# Two helices against a greasy, charged face

The site on this target, a ketosteroid isomerase homolog from Microlunatus, poses a mixed problem. Greasy and aromatic side chains lie beside charges of both signs, and strand and loop backbone offers hydrogen bonds of its own. A binder must bury the first, answer the second and not leave the third unpaired. The chain shown may be one domain of the protein. Every structure and every shift in binding described here is computed; none has been measured.

Target sequence: MEQQTTADEAALRDLGRRWAEAEVAKDLDTLDAMAHPELKLVGPLGFILDRNAWVHRYATGDLETTELTWDQVEIRTFGDVAIAIGRQHQQAAYRGTPNNGDFRISHVFVRDPQARFGWLIAHVQLSQMVAPPGGAPAGPPTGDRS

Starting binder, a 71-residue minibinder: SEKVRRLMEQVDHLARLYRQFSRDFPRALRQLKSGSRDPEEAIDEMEQILRLMEQAYNGMHMTLDMIKRAL

Folding the sequences together gives this model.
């Protein structure tokens, strides 16, 4: 049980790293390979993208992500389902309109041994990370880069 | 279809948010001009409002693309 949970967490952290790289690279093949058939994304203002819209965000060149980091990641495993909560820092633009900054991001994963990464992303949830009054950075600084 | 109807409601919601944010910005600017508020705080709010407007604009475009595919 504990060894499987540790192995699952390692696999899910690798999947998330590959997800972030695929966004920056506009790698539709990798995004498609990690997308559950029923994937939904809920955006920071409450809009919903279905799987097709999510996978093909980069197909037309309308969306460009030049930086995407995924850190402060906590993973919880519930058998064949797992939830990651982390911070997404991005530099991105849609049709030239920027969308830069930090979001709280949650991923829900479902195990699929036939999938390229052993898991599929079934849900993505983004929330605003509001800067504290006085211009301080969102969230406390970490002691080092982790 | 019902999918298209829900997507239209989503665009409508995002449009209402955009309108709200576009009213919030000049209000924050007036606070900066008047000195009634710490300038750093007013500027941070104005920058946050601009980010929210950008997100609403992008969300509307993405939702319209979904509507086009569903028609």
């Amino acid at each position: 049980m504990e060894q499987q949970t540790t192995a699952d967490e390692a696999a899910l952290r690798d999947l998330g790293r590959r997800w972030a790289e695929a966004e920056v690279a506009k790698d539709l093949d990798t995004l498609d390979a990690m997308a559950h058939p029923e994937l939904k994304l809920v955006g920071p203002l409450g809009f919903i993208l279905d799987r097709n819209a999510w996978v093909h965000r980069y197909a037309t060149g309308d969306l460009e992500t030049t930086e995407l980091t995924w850190d402060q990641v906590e993973i919880r495993t519930f058998g064949d389902v797992a939830i990651a909560i982390g911070r997404q820092h991005q530099q991105a633009a849609y049709r030239g309109t920027p969308n830069n900054g930090d979001f709280r991001i949650s991923h829900v994963f479902v195990r699929d041994p036939q999938a390229r990464f052993g898991w599929l992303i079934a849900h993505v949830q983004l929330s605003q990370m509001v800067a504290p009054p006085g211009g301080a950075p969102a969230g406390p600084p970490t002691g080092d880069r982790s | 279809s019902e999918k298209v109807r829900r997507l239209m409601e989503q665009v409508d919601h995002l449009a209402r948010l955009y309108r709200q944010f576009s009213r919030d910005f000049p209000r924050a600017l007036r606070q900066l001009k008047s000195g009634s508020r710490d300038p750093e705080e007013a500027i941070d709010e104005m920058e946050q409002i601009l980010r929210l407007m950008e997100q609403a604009y992008n969300g509307m475009h993405m939702t319209l693309d979904m509507i086009k595919r569903a028609l």

## The starting interface

Two binder helices do the work. On helix 1, Lys3 forms a salt bridge with target Asp50, Gln10 packs against target Phe47 and hydrogen-bonds to the backbone of Ile48, and Leu14, Leu17 and Phe21 gather around target Leu45. On helix 2, Gln55 reaches target Leu45, Phe103 and Gln128, His61 and Asp65 meet target Tyr94 and Arg95, and Met62 and Met66 cover target Leu49. This design is the first parent.

## Both helices, from Leu45 to Arg95

Trial 1 tests p.Phe21Gln/p.Asp44Ser/p.Gln55Phe/p.Asp65Asn. Due to these edits, the interaction is predicted to be severely undermined, and the parent stays. In the parent, Phe21 packs on target Leu45, Gln55 also hydrogen-bonds to target Gln128, and Asp65 pairs with target Arg95; Asp44 has no steady contact. The variant's placement is too uncertain to read new contacts. Neutralizing Asp65 probably costs the attraction to Arg95, but the four edits cannot be separated.

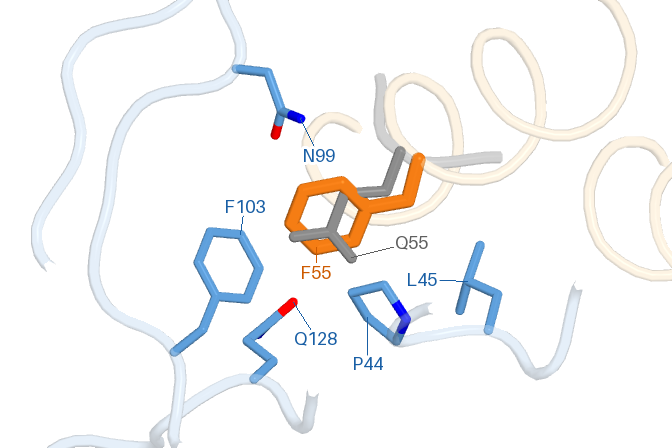
Close-up of p.Gln55Phe near target Leu45, Phe103 and Gln128, with the old side chain gray, the new one orange and the target's residues blue. The close-ups each come from a single predicted structure, whose polar contacts are dashed; a bond that most other predictions lack is treated as absent in the text.

Trial 2 tests p.Lys3Glu/p.Glu41Asp/p.Gln55Lys/p.Met66Phe. The predicted binding outcome, with the parent as the point of comparison, is a heavy loss, so the parent stays. Lys3 bridges target Asp50, Gln55 spans target Leu45, Phe103 and Gln128, and Met66 packs on target Leu49, Asp50 and Ala53; Glu41 touches nothing steadily. No reliable pose shows what replaces these contacts. Glu3 would likely repel Asp50 where lysine attracted it, though the other edits may contribute.

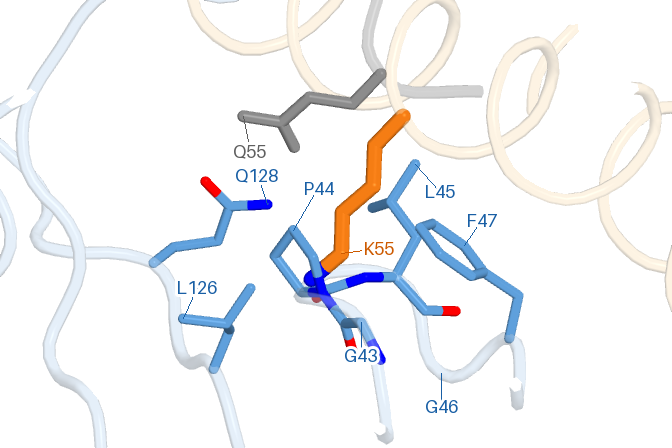
Close-up of p.Gln55Lys, laid onto the parent's pose, near target Leu45, Phe47 and Gln128.

Trial 3 tests p.Arg51Tyr/p.Glu54His/p.His61Arg. With these edits, the binder is predicted to bind the target far less avidly, and the parent stays. Arg51 hydrogen-bonds to the backbone of target Asn100, Glu54 packs on target Thr97 and Pro98, and His61 both packs on and hydrogen-bonds to target Arg95. The new arrangement is not resolved with any confidence. An arginine at 61 probably sets like charges against each other at Arg95.

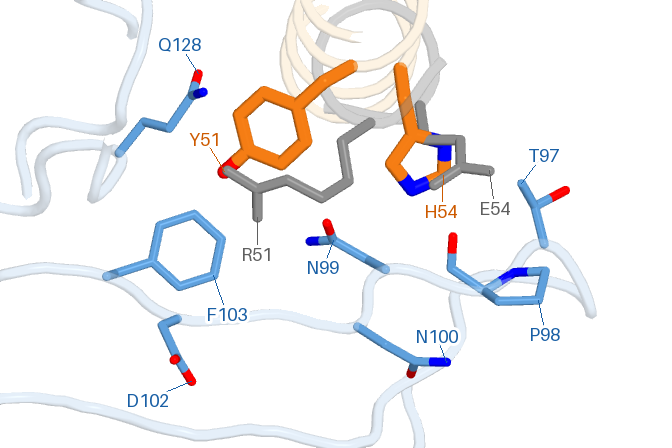
Close-up of p.Arg51Tyr and p.Glu54His near target Thr97, Pro98 and Asn100.

## The Leu45 corner and its neighbors

Trial 4 tests p.Phe21Met/p.Leu52Lys. Our model suggests that this pair hinders recognition of the target, and the parent stays. Phe21 packs on target Leu45, but Met21 finds no lasting partner. On helix 2, Leu52 leaves target Gln128 and its lysine replacement lies against Leu45 instead. A charged side chain is probably a poor match for that greasy residue, though the loss of Phe21's contact is not ruled out as the cause.

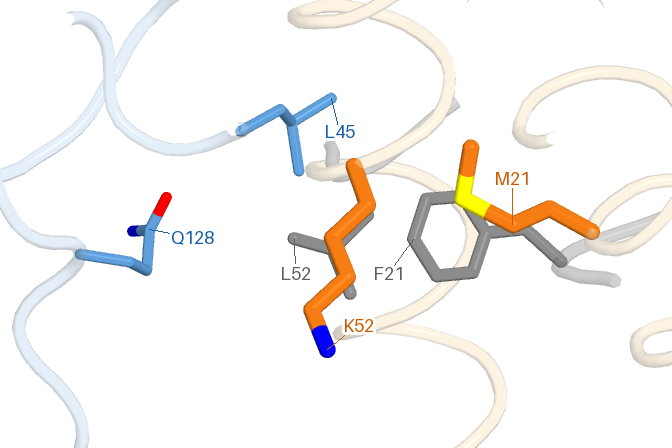
Close-up of p.Leu52Lys and p.Phe21Met near target Leu45 and Gln128.

Trial 5 tests p.Val4Ile/p.Glu54Ser/p.His61Asn/p.Met66Gln. In this variant, the interaction with the target is predicted to be greatly weakened, and the parent stays. Val4 has no steady contact to lose. Glu54 covers target Thr97 and Pro98, His61 meets Tyr94 and Arg95, and Met66 fills in against Leu49, Asp50 and Ala53. The variant's own contacts cannot be trusted. Polar Gln66 is probably ill suited to the greasy surface of Leu49 and Ala53, but it is not tested alone.

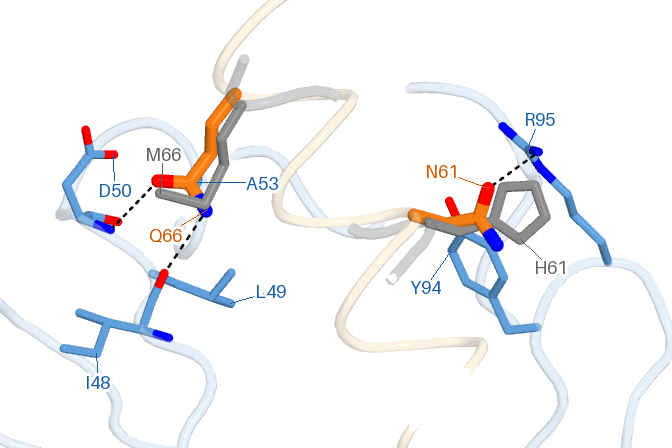
Close-up of p.Met66Gln and p.His61Asn near target Leu49, Ala53, Tyr94 and Arg95.

Trial 6 tests p.Gln10Val/p.Phe21Leu/p.Glu40Gln. Due to these edits, the interaction is predicted to be severely undermined, and the parent stays. Gln10 packs on target Phe47 and hydrogen-bonds to the backbone of Ile48, Phe21 packs on Leu45, and Glu40 is without a steady contact. Again the modelled pose is too unsure to interpret. Valine cannot make the side-chain hydrogen bond of Gln10, which is a likely part of the cost.

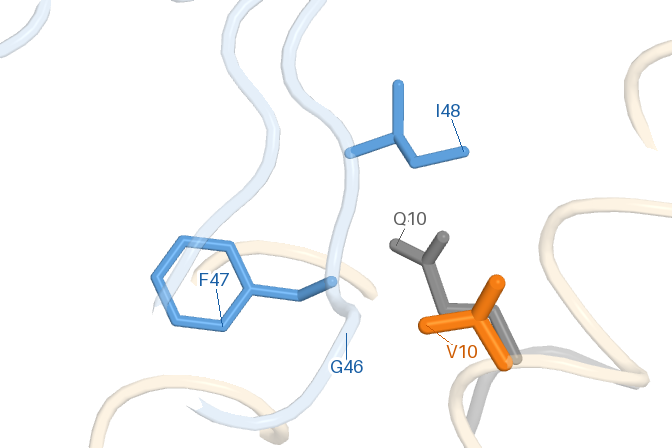
Close-up of p.Gln10Val near target Phe47 and Ile48.

## Helix 2 across Tyr94 and Arg95

Trial 7 tests p.Gln55Met/p.Asn58Leu. The predicted binding outcome, with the parent as the point of comparison, is a gain, and this variant becomes the new parent. Met55 gives up the hydrogen bond to target Gln128 but packs on it, as well as on Pro44, Leu45 and Phe103. Leu58 keeps the contact with target Tyr94 and adds Asn99, while Met62 reaches Arg57. Phe21 loses Leu45 and Glu54 loses Thr97. The larger greasy contact probably outweighs these losses; the two edits share the credit.

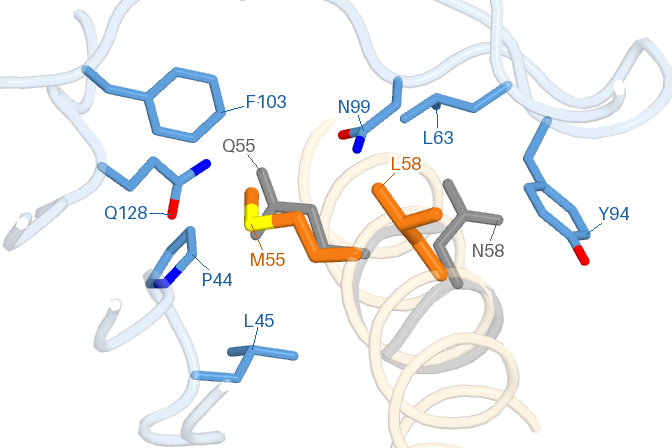
Close-up of p.Gln55Met and p.Asn58Leu near target Leu45, Tyr94, Phe103 and Gln128.

Trial 8 tests p.Glu54Ala/p.Tyr57Asp/p.His61Asp. With these edits, the binder is predicted to bind the target more avidly, and the variant becomes the parent. Ala54 packs on target Thr97 where Glu54 sat on Pro98. Asp57 keeps Tyr94 but drops Thr97. Asp61 retains its hydrogen bond to Tyr94 and gains a salt bridge with Arg95, despite lying near the like charge of target Asp62. The bridge at 61 is a plausible source of the gain, even as Lys3 loses its own with Asp50.

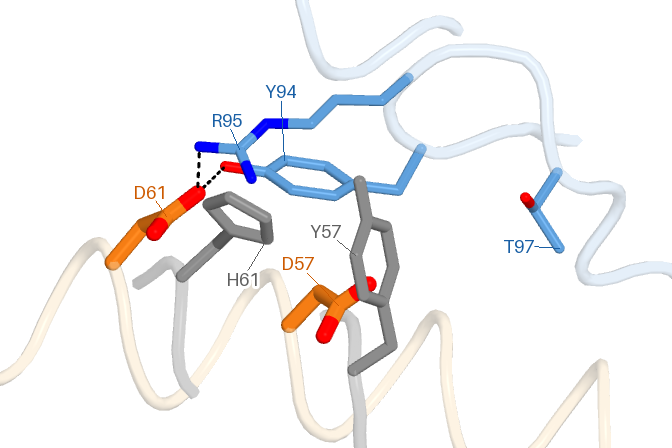
Close-up of p.His61Asp and p.Tyr57Asp near target Tyr94, Arg95 and Thr97.

Trial 9 tests p.Leu58Val/p.Met66Phe. Our model suggests that this pair severely hinders recognition of the target, and the parent stays. Leu58 now packs on target Leu63 and Tyr94, and Met66 still covers Leu49, Asp50 and Ala53. The variant has no dependable placement from which to read their replacements. Valine is shorter and phenylalanine bulkier and more rigid, so both may fit less well; this trial cannot say which matters more.

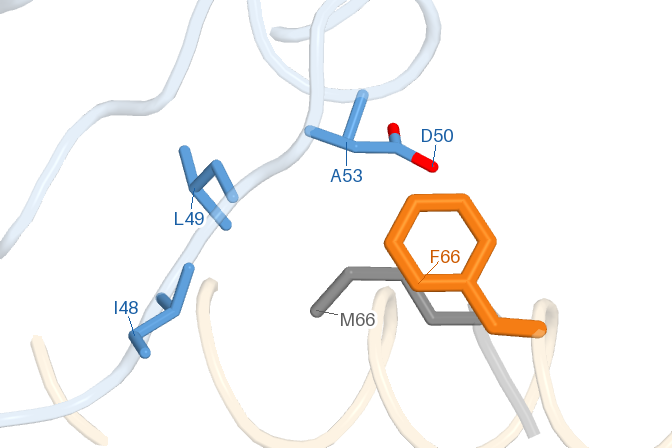
Close-up of p.Met66Phe near target Leu49, Asp50 and Ala53.

## The Phe47 strand, the Asp50 turn and the Asn99 loop

Trial 10 tests p.Gln10Val/p.Gln48Phe. In this variant, the interaction with the target is predicted to be greatly weakened, and the parent stays. Val10 still packs on target Phe47 but loses Ile48, including the hydrogen bond to its backbone. Phe48 gains ground, packing on target Gln128, Val130 and Pro133 where Gln48 made only slight contact. Elsewhere Phe21 regains Leu45 and Met62 loses Ala53. The missing hydrogen bond at position 10 is the likeliest reason, since the aromatic addition does not rescue the design.

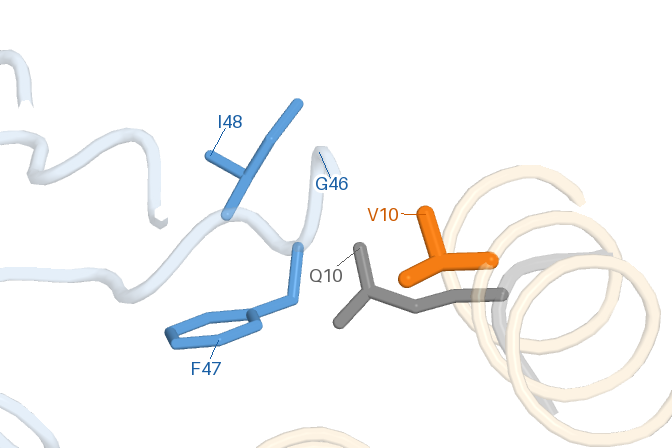
Close-up of p.Gln10Val near target Phe47 and Ile48.

Trial 11 tests p.Ala54Ser/p.Met66Phe. Due to this pair, the interaction is predicted to be severely undermined, and the parent stays. Ser54 keeps packing on target Thr97 and adds a hydrogen bond to its backbone. Phe66, by contrast, only grazes Asp50 and loses Leu49 and Ala53, while Met62 lets go of Arg57. Suspicion therefore falls on position 66, where the rigid ring probably does not fit the space that flexible methionine fills.

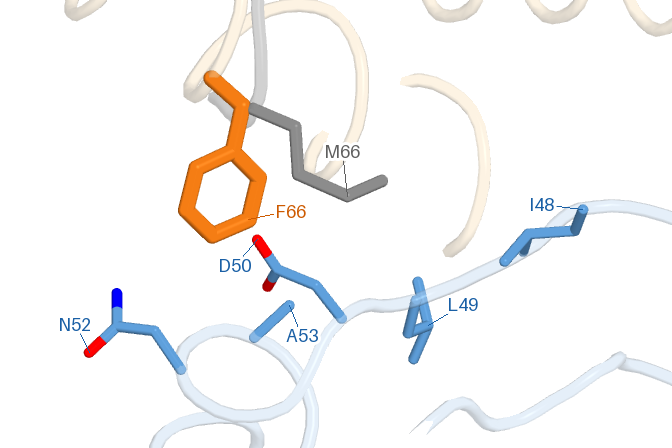
Close-up of p.Met66Phe near target Leu49, Asp50 and Ala53.

Trial 12 tests p.Arg51Lys/p.Asp61Thr. The predicted binding outcome, with the parent as the point of comparison, is a loss, so the parent stays. Lys51 keeps the hydrogen bond to the backbone of target Asn100 but gives up Asn99. Thr61 still hydrogen-bonds to Tyr94, yet being uncharged it cannot bridge Arg95. Asp57 picks up that bridge, apparently without full compensation. Gln10 and His13 also lose contacts, with Ile48 and the Leu45 backbone, so the cause remains shared.

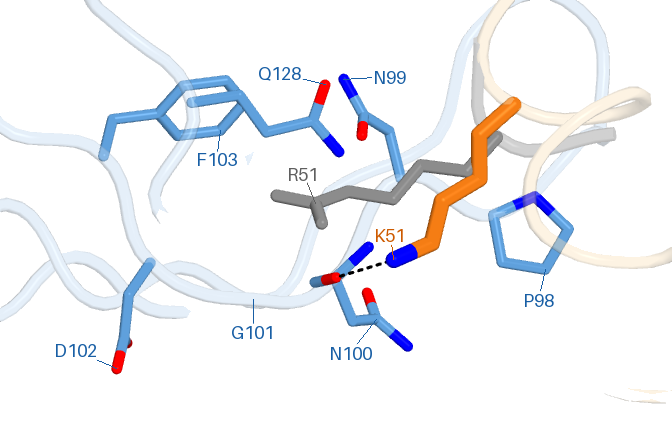
Close-up of p.Arg51Lys near target Asn99 and Asn100.

## The seam between Leu45 and Gln128

Trial 13 tests p.Leu17Gln/p.Arg51Ala/p.Leu52Asn/p.Gly59Ala. With these edits, the binder is predicted to bind the target more avidly, and the variant becomes the parent. Gln17 still packs on target Leu45. Ala51 keeps its packing on Asn99 but not Arg51's hydrogen bonds to Asn99 and the Asn100 backbone. Asn52 gains a hydrogen bond to Gln128, and Ala59 packs on Phe47, which glycine scarcely reached. Met55 also gains Phe47. Small, well-placed contacts probably add up here, and no single edit can claim the result.

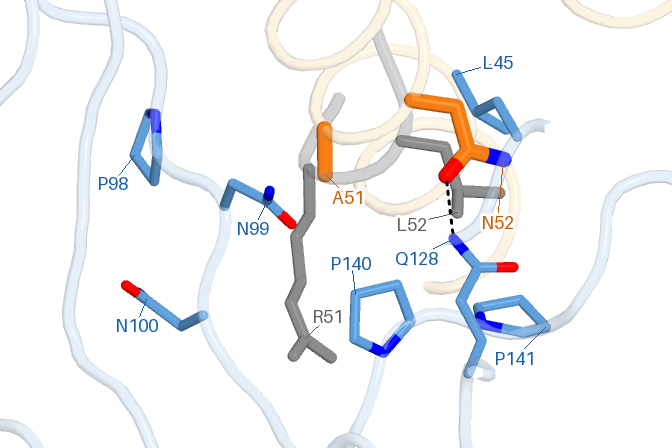
Close-up of p.Arg51Ala and p.Leu52Asn near target Asn99, Asn100 and Gln128.

Trial 14 tests p.Val4Ile/p.Gln31Glu/p.Glu40Arg. Our model suggests that this set does not noticeably affect recognition of the target, and the parent stays. None of the three positions has a steady target contact before or after, which probably explains the indifference, even to a reversed charge at 40. The one recorded change is that Arg69 loses its hydrogen bond to target Asn52.

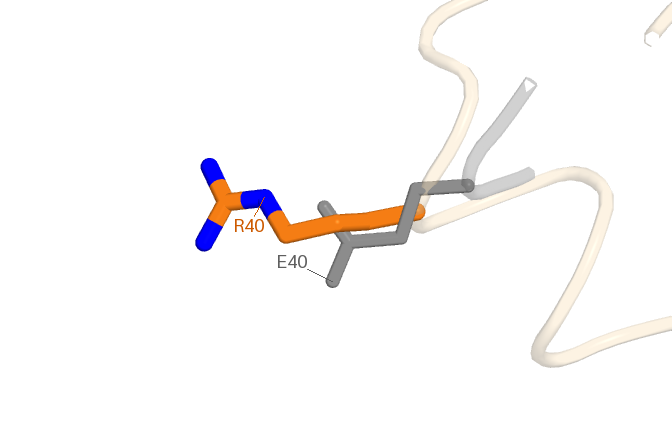
Close-up of p.Glu40Arg, with no target residue close enough to be drawn.

Trial 15 tests p.Val4Ile/p.Leu50Lys. In this variant, the interaction with the target is predicted to be about as strong as before, and the parent stays. Position 4 remains clear of the target. Position 50 lies at the edge of helix 2's contact surface, where leucine and lysine alike make only passing contact with target Thr97. With so little buried, the switch from greasy to charged probably has little to act on.

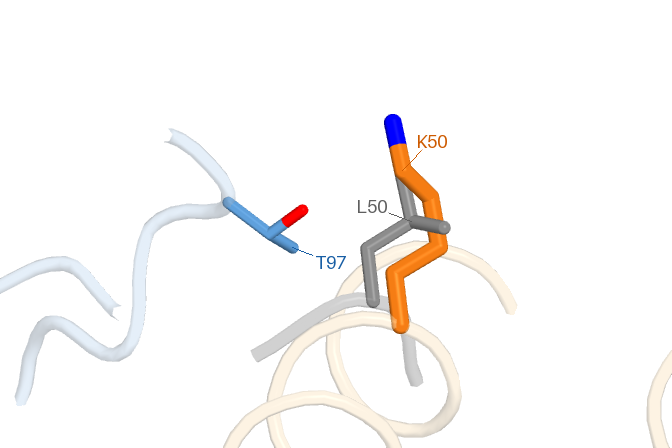
Close-up of p.Leu50Lys near target Thr97.

Trial 16 tests p.Asp24Glu/p.Asn52Met/p.Ala56Ser. Due to these edits, the interaction is predicted to be essentially undisturbed, and the parent stays. Position 24 has no steady contact, and position 56 grazes target Leu45 in either form. Met52 loses the hydrogen bond to Gln128 and only skims it and Leu45. Meanwhile Gln17 takes over from His13 the hydrogen bond to the Leu45 backbone. The bond made by Asn52 is probably worth little on its own.

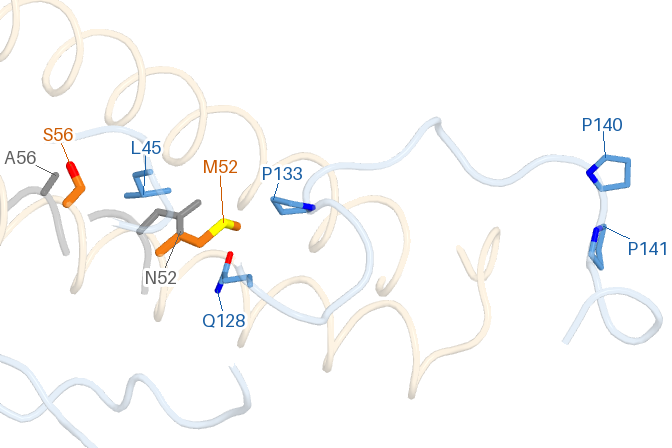
Close-up of p.Asn52Met and p.Ala56Ser near target Leu45 and Gln128.

## Tyr94, Asn52 and the Ile48 backbone

Trial 17 tests p.Leu50Ala/p.Leu58Val/p.Arg69Phe. The predicted binding outcome, with the parent as the point of comparison, is a loss, so the parent stays. Position 50 keeps its faint touch on target Thr97. Val58 holds Tyr94 but no longer reaches Leu63, probably because it is shorter. Phe69 cannot reproduce Arg69's hydrogen bond and leaves only a weak contact with target Asn52. The loss may come from 58, 69 or both.

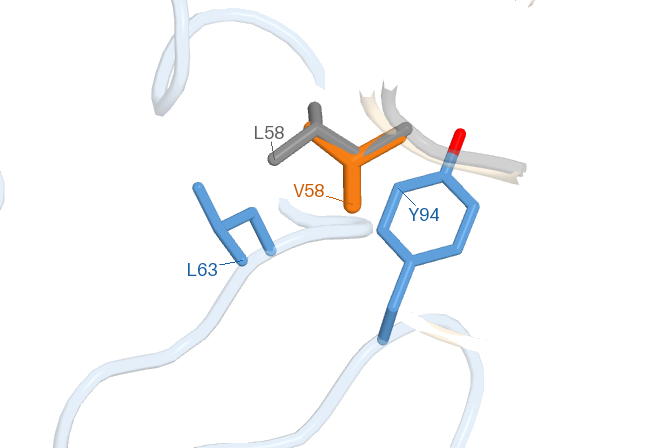
Close-up of p.Leu58Val near target Leu63 and Tyr94.

Trial 18 tests p.Gln10His/p.Asp24Glu. With this pair, the binder is predicted to bind the target less avidly, and the parent stays. His10 loses the packing on target Phe47 and the hydrogen bond to the Ile48 backbone, retaining just a glancing contact with Ile48. Position 24 remains away from the target. Met62 also loses Ala53. Histidine's different shape probably keeps it from replacing glutamine here.

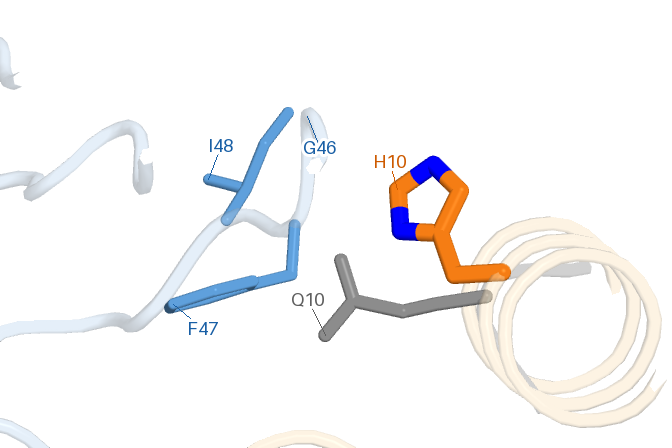
Close-up of p.Gln10His near target Phe47 and Ile48.

## The whole complex

The best design overall is the variant from trial 13, predicted to bind far better than the starting design, with a confidently modelled interface.

Final binder: SEKVRRLMEQVDHLARQYRQFSRDFPRALRQLKSGSRDPEEAIDEMEQILANMAMADLAMDMTLDMIKRAL

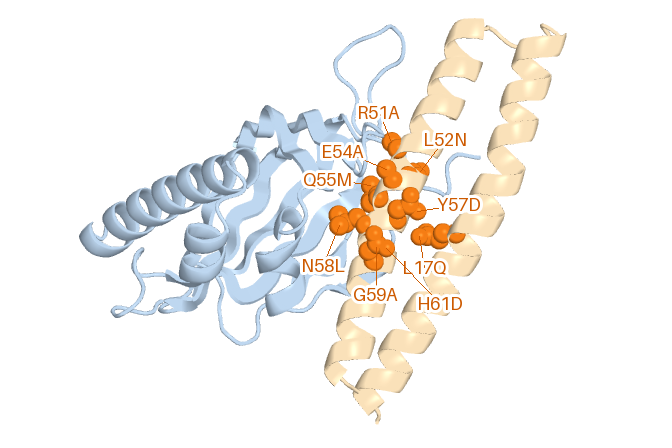
The whole final complex, with the target pale blue, the binder pale orange and the side chains that differ from the start shown as orange spheres.

## What this target wants from a binder

The predictions favor a greasy core on helix 2. Methionine at 55 suits target Pro44, Leu45, Phe47 and Phe103, and leucine at 58 covers Leu63 and Tyr94; valine at 58 appears only in losing combinations. Methionine at 66 looks important against Leu49, Asp50 and Ala53. Phenylalanine fails there in three different combinations and glutamine in one, though neither is tested alone.

Around that core, polar groups need exact partners. Glutamine at 10 is the best supported choice, pairing with the Ile48 backbone while packing on Phe47; valine and histidine both accompany losses. Aspartate at 61 suits Arg95, whereas arginine, asparagine and threonine all occur in weaker variants. Small residues at 51, 54 and 59 are compatible with close packing, but their separate worth is unknown. Position 52 accepts asparagine or methionine, while lysine there comes with a loss.

The predictions advise against bulky rings at 66, positive charge facing Arg95, and trading away the hydrogen bond at 10. Positions 4, 24, 31, 40 and 50 have little or no contact, and several changes there leave the final parent's predicted binding about the same, so they offer freedom more than affinity.